Q: What is the target, and what does the starting design look like?

A: The target is a tRNA-splicing endonuclease from the TACK group of archaea, possibly just one domain, and the binder is a 67-residue minibinder. Every structure and binding outcome here comes from computational prediction, not measurement.

Target: MVDEKALQKYEAHLTGSRIVVWDEKQARQLYKEGFYGKPINVKKPKSAEDVTSPLELSLTEALYLLEKGVLKVLREDGREMPVEELKKLAEESYRLFNDLYLVYKDLRDRGYVVKPGMKFGADFAVYQYGPGIDHAPFIVHVVPSSAKLDPIEIVRAGRLSHTVKKKFVIATISGDKVNYFVFSWRRM

Starting binder: EIIFKITVNGKDKPEKVIVKSFDEAMKVLSQNIGDDVLLQVFDNDDDEDIAERLLKGIAKIFAKESQ

Co-folded model of the target and the binder:
Amino acid sequence: MVDEKALQKYEAHLTGSRIVVWDEKQARQLYKEGFYGKPINVKKPKSAEDVTSPLELSLTEALYLLEKGVLKVLREDGREMPVEELKKLAEESYRLFNDLYLVYKDLRDRGYVVKPGMKFGADFAVYQYGPGIDHAPFIVHVVPSSAKLDPIEIVRAGRLSHTVKKKFVIATISGDKVNYFVFSWRRM
Amino acid sequence: EIIFKITVNGKDKPEKVIVKSFDEAMKVLSQNIGDDVLLQVFDNDDDEDIAERLLKGIAKIFAKESQ
């Protein structure tokens, strides 16, 4: 196993609120390694070979890769952005960012591919191998540490997962620990 | 026939519970909210009514405000 933590491989630039990997070879490799980011000019790449443009990273993805030591983020003045500064920016940009990031990081650390889940009415769409490879993602809904749940949103997300035969997952947070309730439909 | 297989990974090793009753399944789930839980539902008929009941029951378990 190559020690990914010892090698900084990727460089992104912060322009306004956008984080972009401009080098197309780096963009393609980063997409290949974990389906990170969104190619700017390619709407639905079938594979990493289709990534022929710069790659925009979410603040969540950038923070994760920065914390792993494989990405550096340069500000407009050319200085490197430290982890704490990027985390602060993300907290200012997303309501409940810390809860979402804790779950994102846990899932990525377990080896899953984690994508936005908005089109499924969920927080994350999670793949074992990746979009276009897996038949269906896991649909993950995060329970905020604030402990308030909306039962209607849970039923809606679960109903969507049942209709399309996806696994439905509720992630709960206790302190800094993430727990998962996984709901799976099976035929006998 | 419907079978509920519930796996709870709360401590050092998983515990597996197999039940055939909806009420028993909801009881096991409610007792283990803070743990990693896998619920597998084996349904020969692919019954929409059981899916709706399960989702409502799960939502009730995760609702923090009591009724």

Q: How does the binder sit?

A: Its third strand pairs with the target's strand from Y180 to R186 through backbone hydrogen bonds. Its second helix lies across the target's F181, F183 and W185 and against the target helix running from P151 to H162. Each design is compared with the parent, the best design so far.

Q: What does I58L do in the binder's second helix?

A: Predicted binding is essentially unchanged. Isoleucine rests against the target's F181 and F183, while leucine keeps only F183. A similarly sized hydrophobic side chain seems to serve about as well, and the parent stays.

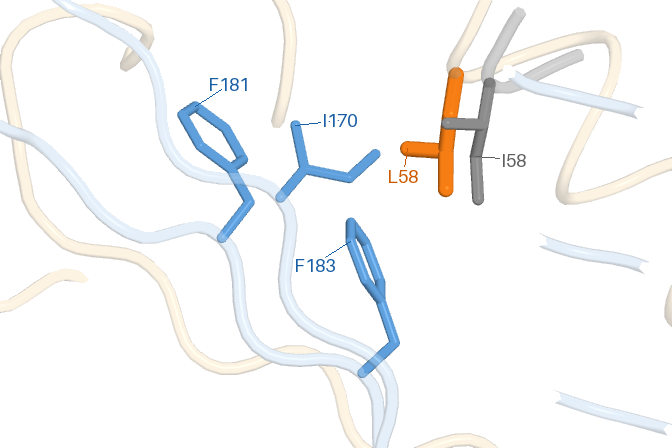
Binder mutation I58L near target I170, F181 and F183, with the old side chain gray, the new one orange and target residues blue. In every panel, a dashed line is a polar contact in that particular model; the description keeps to bonds found in a majority of the models.

Q: And E65D, near the end of that helix?

A: It makes no appreciable difference to predicted binding. Neither acid holds a lasting contact with the target, so shortening the side chain probably has little to disturb. E65 remains.

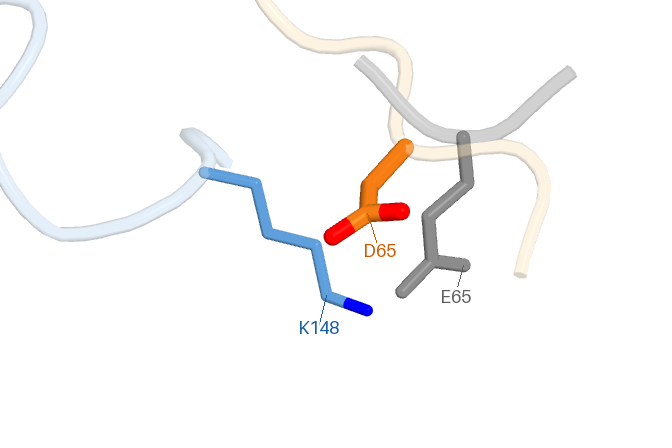
Binder mutation E65D, shown with target K148.

Q: What about L54P, within the same helix?

A: This is predicted to diminish binding severely. Leucine lies against the target's F183 and W185, but the proline design cannot be placed reliably. Proline lacks a backbone amide hydrogen and probably disrupts the helix, so it is dropped.

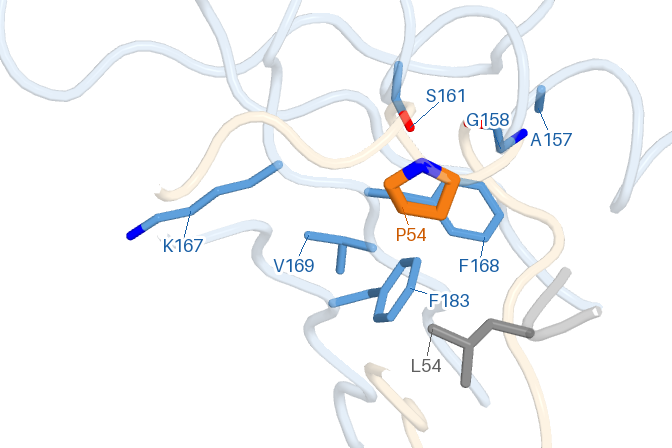
L54P overlaid on the parent's pose, near target G158, F168 and F183.

Q: How does V37P fare in the third strand?

A: It too is expected to diminish binding sharply, and is discarded. Valine forms backbone hydrogen bonds with the target's Y180 and V182 and touches F181. With proline, no dependable binding arrangement emerges, plausibly because it cannot donate the hydrogen bond that strand pairing needs.

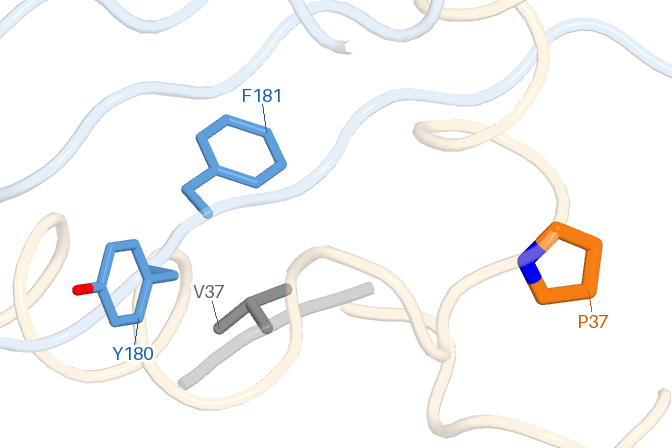
V37P overlaid on the parent's pose, beside target Y180 and F181.

Q: Further along the strand, what comes of Q40N?

A: Modelled binding holds about level. Glutamine only grazes the target's S184 and R186, whereas asparagine hydrogen-bonds to R186. That bond brings no evident advantage, perhaps because water competes for it, and Q40 stays.

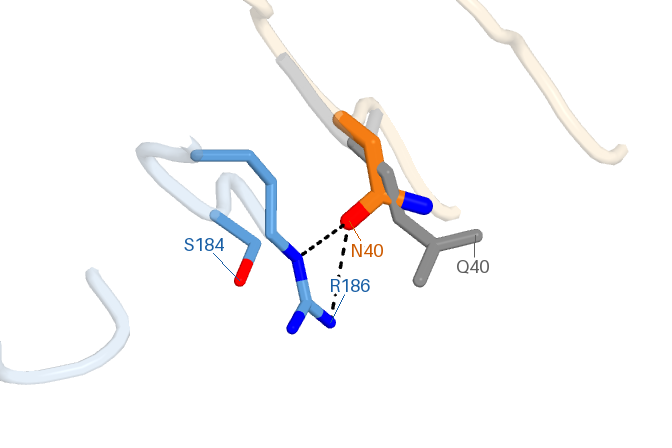
Binder mutation Q40N beside target S184 and R186.

Q: What happens with A51Y in the second helix?

A: The mutation is predicted to boost binding. Alanine touches the target's H162 and W185. Tyrosine keeps both, reaches F183 and hydrogen-bonds to the backbone of G158, while the binder's D43 gains backbone pairing with target M188. The ring likely fills space that alanine leaves empty, with its hydroxyl anchoring it. This design becomes the parent.

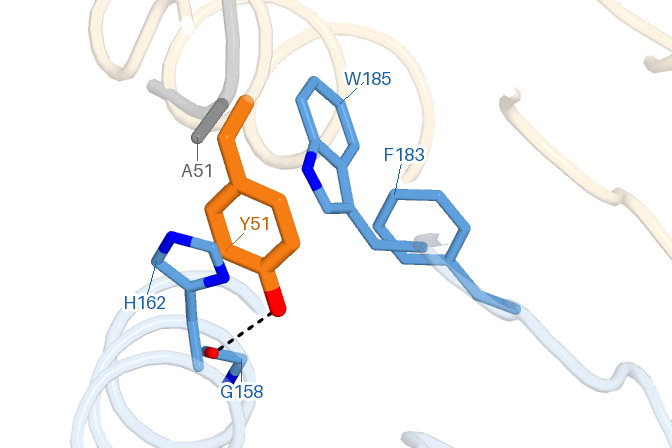
Binder mutation A51Y among target G158, H162, F183 and W185.

Q: And L29I, in the first helix?

A: A boost in binding is predicted, so I29 is carried forward. Both side chains lean on the target's F181, so the contacts do not explain the gain. Isoleucine's branching may simply fit better there.

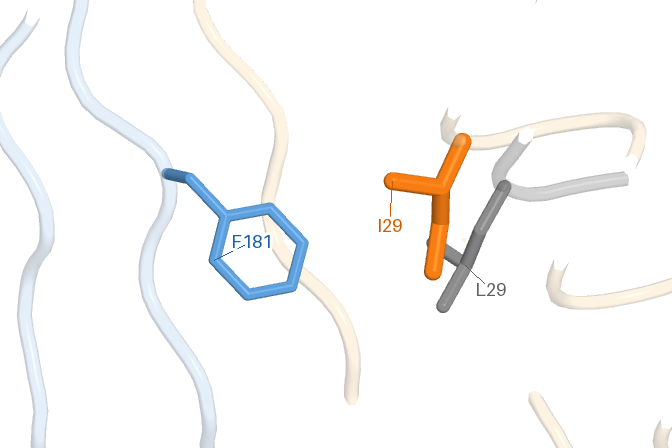
Binder mutation L29I next to target F181.

Q: Does D45K, in the loop after the third strand, change anything?

A: Predicted binding hardly moves. Neither residue engages the target consistently, which may be why reversing the charge matters little. The binder's L55 picks up target V155 without clear benefit, and the parent is retained.

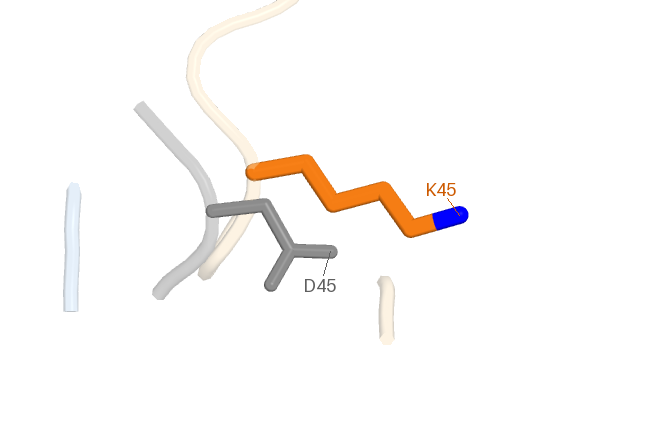
Binder mutation D45K, with no target residue close enough to be drawn.

Q: What about G34E, L55I and A59M together?

A: The combination is predicted to diminish binding greatly and is rejected. In the loop, position 34 switches its backbone hydrogen bond from target N179 to K177. In the helix, I55 keeps F168 and F183 but trades G158 and R159 for I154 and V155, while M59 keeps I154, loses P151 and reaches L149 and I170. The binder's I50 also loses W185, and its A63 loses P151. Bulky methionine might displace the helix, but no single mutation can be blamed.

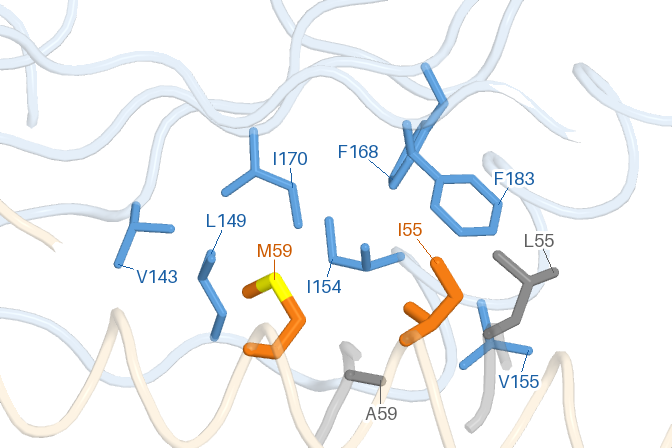
Binder mutations L55I and A59M near target L149, I154, V155, F168, I170 and F183.

Q: How do D35Y, D36N and L54T fare as a set?

A: They are predicted to boost binding substantially, and all three enter the parent. Y35, like the aspartate before it, only skims the target's N179 and Y180. N36 keeps the hydrogen bond to Y180's backbone but gives up a salt bridge with R110, and T54 retains F183 while losing W185. Elsewhere, the binder's Y51 settles against G158, and its L55 gains V155 but loses F183. Smaller threonine may let the helix seat differently, or shedding negative charge may help, but the contributions cannot be separated.

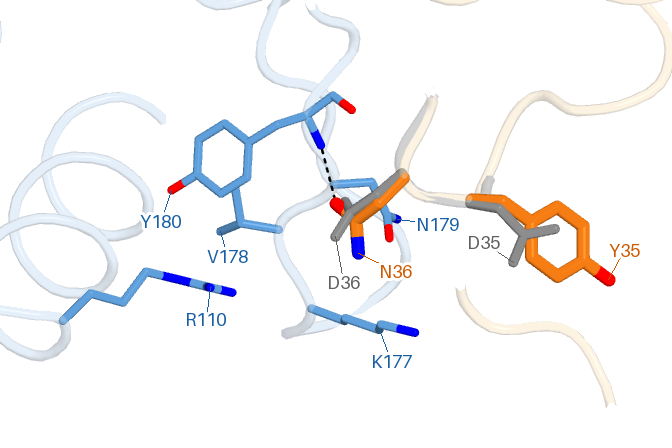
Binder mutations D35Y and D36N near target R110, K177, N179 and Y180.

Q: What does I50L do in the second helix?

A: It is expected to diminish binding, so I50 stays. Isoleucine only brushes the target's W185, while leucine makes fuller contact. The contacts leave the loss unexplained, and show that touching more of the target need not help.

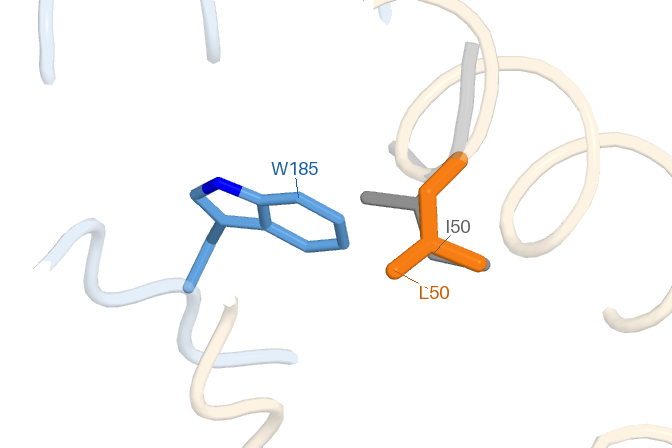
Binder mutation I50L beside target W185.

Q: And E52Q, close by?

A: The prediction is diminished binding, and glutamate is kept. Its salt bridge with the target's R159 becomes a hydrogen bond, and the binder's Y51 loses its packing against G158. Glutamine is similar in shape but neutral, which suggests that the charge helps hold this part of the helix in place.

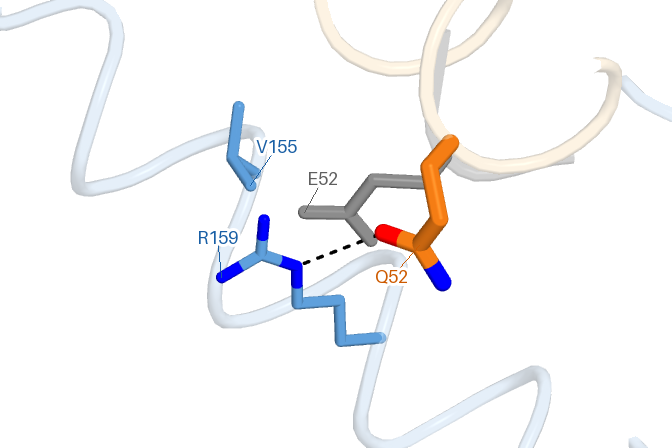
Binder mutation E52Q near target V155 and R159.

Q: How does A63V turn out, later in that helix?

A: Binding is predicted to diminish steeply. Alanine sits against the target's P151, and the valine design yields no trustworthy placement. Valine may be too bulky for that spot, and it suits helices less well. A63 stays.

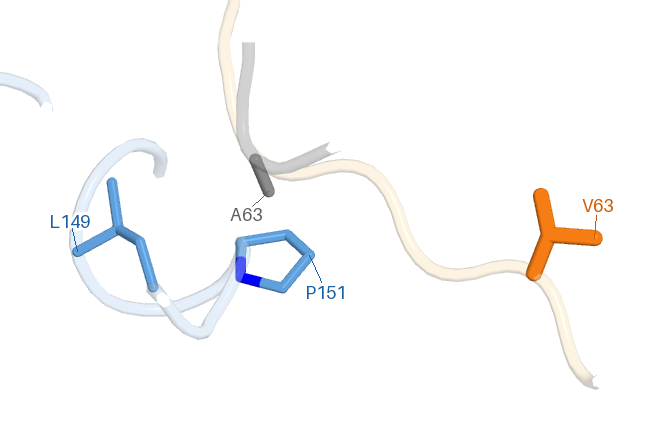
A63V overlaid on the parent's pose, near target L149 and P151.

Q: What about D43L, at the end of the third strand?

A: It is predicted to diminish binding and is not kept. Leucine preserves the contact with target W185 and the backbone bonds to R186 and M188, but the binder's N44 loses its contact with M188. Aspartate may better support the adjoining loop.

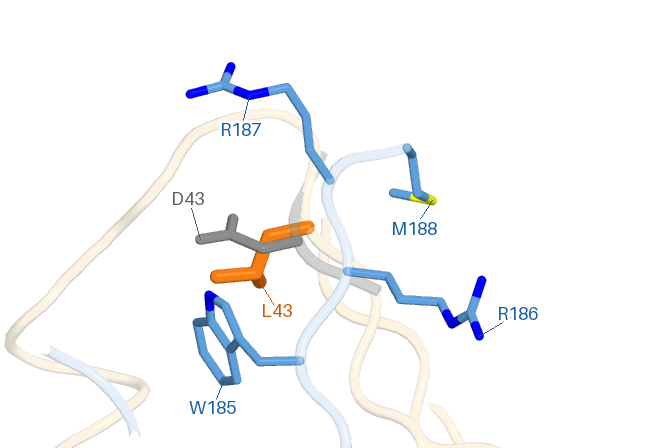
Binder mutation D43L alongside target W185, R186, R187 and M188.

Q: Back in the second helix, what does I58A do?

A: The model predicts greatly diminished binding, so isoleucine remains. It covers the target's F181 and F183, whereas the alanine design finds no convincing position on the target. Since leucine is tolerated in the earlier parent, the likely requirement is hydrophobic bulk, without which a cavity would open.

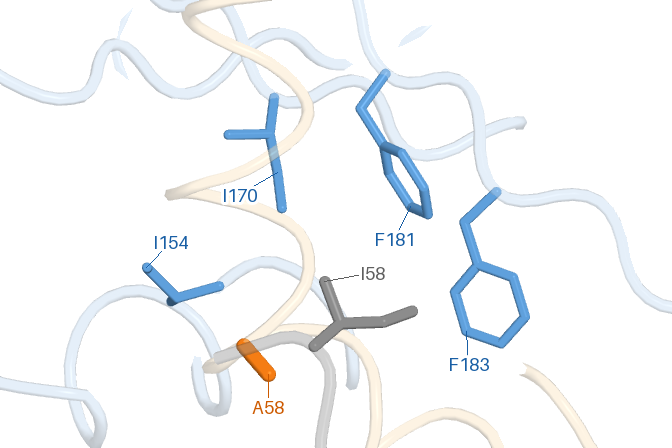
I58A overlaid on the parent's pose, among target I154, I170, F181 and F183.

Q: How does Q40E compare?

A: Computed binding stays about the same, as does the parent. Glutamine and glutamate both make only glancing contact with the target's S184. Together with Q40N, this suggests that the position accepts various polar side chains.

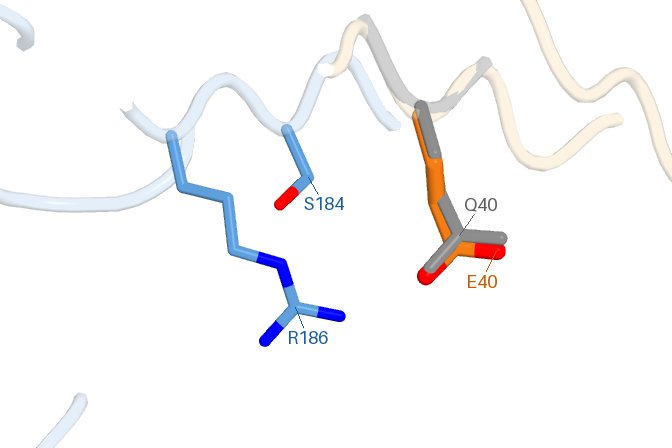
Binder mutation Q40E near target S184 and R186.

Q: And I29M, Y35F and V41I in combination?

A: Together they are predicted to diminish binding markedly, and none is adopted. M29 still meets the target's F181, and F35 still skims N179 and Y180. In the third strand, I41 keeps valine's contacts with F183 and W185 and its backbone bonds to S184 and R186. These unchanged contacts neither explain the loss nor single out a mutation.

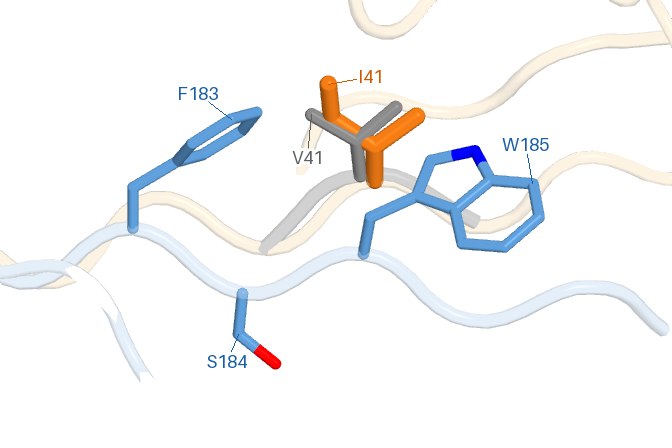
Binder mutation V41I beside target F183, S184 and W185.

Q: Which design comes out best overall?

A: The one carrying L29I, D35Y, D36N, A51Y and L54T. It is predicted to bind far better than the start, with a confidently modelled interface.

Final binder: EIIFKITVNGKDKPEKVIVKSFDEAMKVISQNIGYNVLLQVFDNDDDEDIYERTLKGIAKIFAKESQ

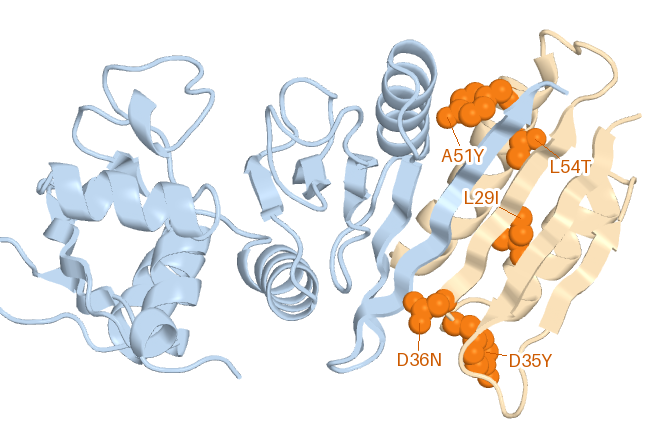
The final complex, with the target pale blue, the binder pale orange and side chains that differ from the start as orange spheres.

Q: What does this target want from a binder?

A: The predictions favor a strand, through binder positions 37, 39, 41 and 43, that pairs with the target's backbone from Y180 to M188, plus hydrophobic cover for its F181, F183 and W185. On the binder, that means isoleucine at 29, V37, L39 and V41 along the strand, and a sizable aliphatic residue at 58, with L55 and F62 extending the hydrophobic face.

Against the target's helix, they favor tyrosine at 51 reaching G158, a negative charge at 52 for R159, and small alanine at 63 against P151. Y35, N36 and T54 are supported only as a set, while binder positions 40, 45 and 65 tolerate the polar swaps tried.

The predictions argue against proline in the pairing strand or interface helix, alanine at 58, valine at 63, neutralizing E52, and leucine at 43 or 50. They also disfavor G34E with L55I and A59M, and I29M with Y35F and V41I, though only as combinations.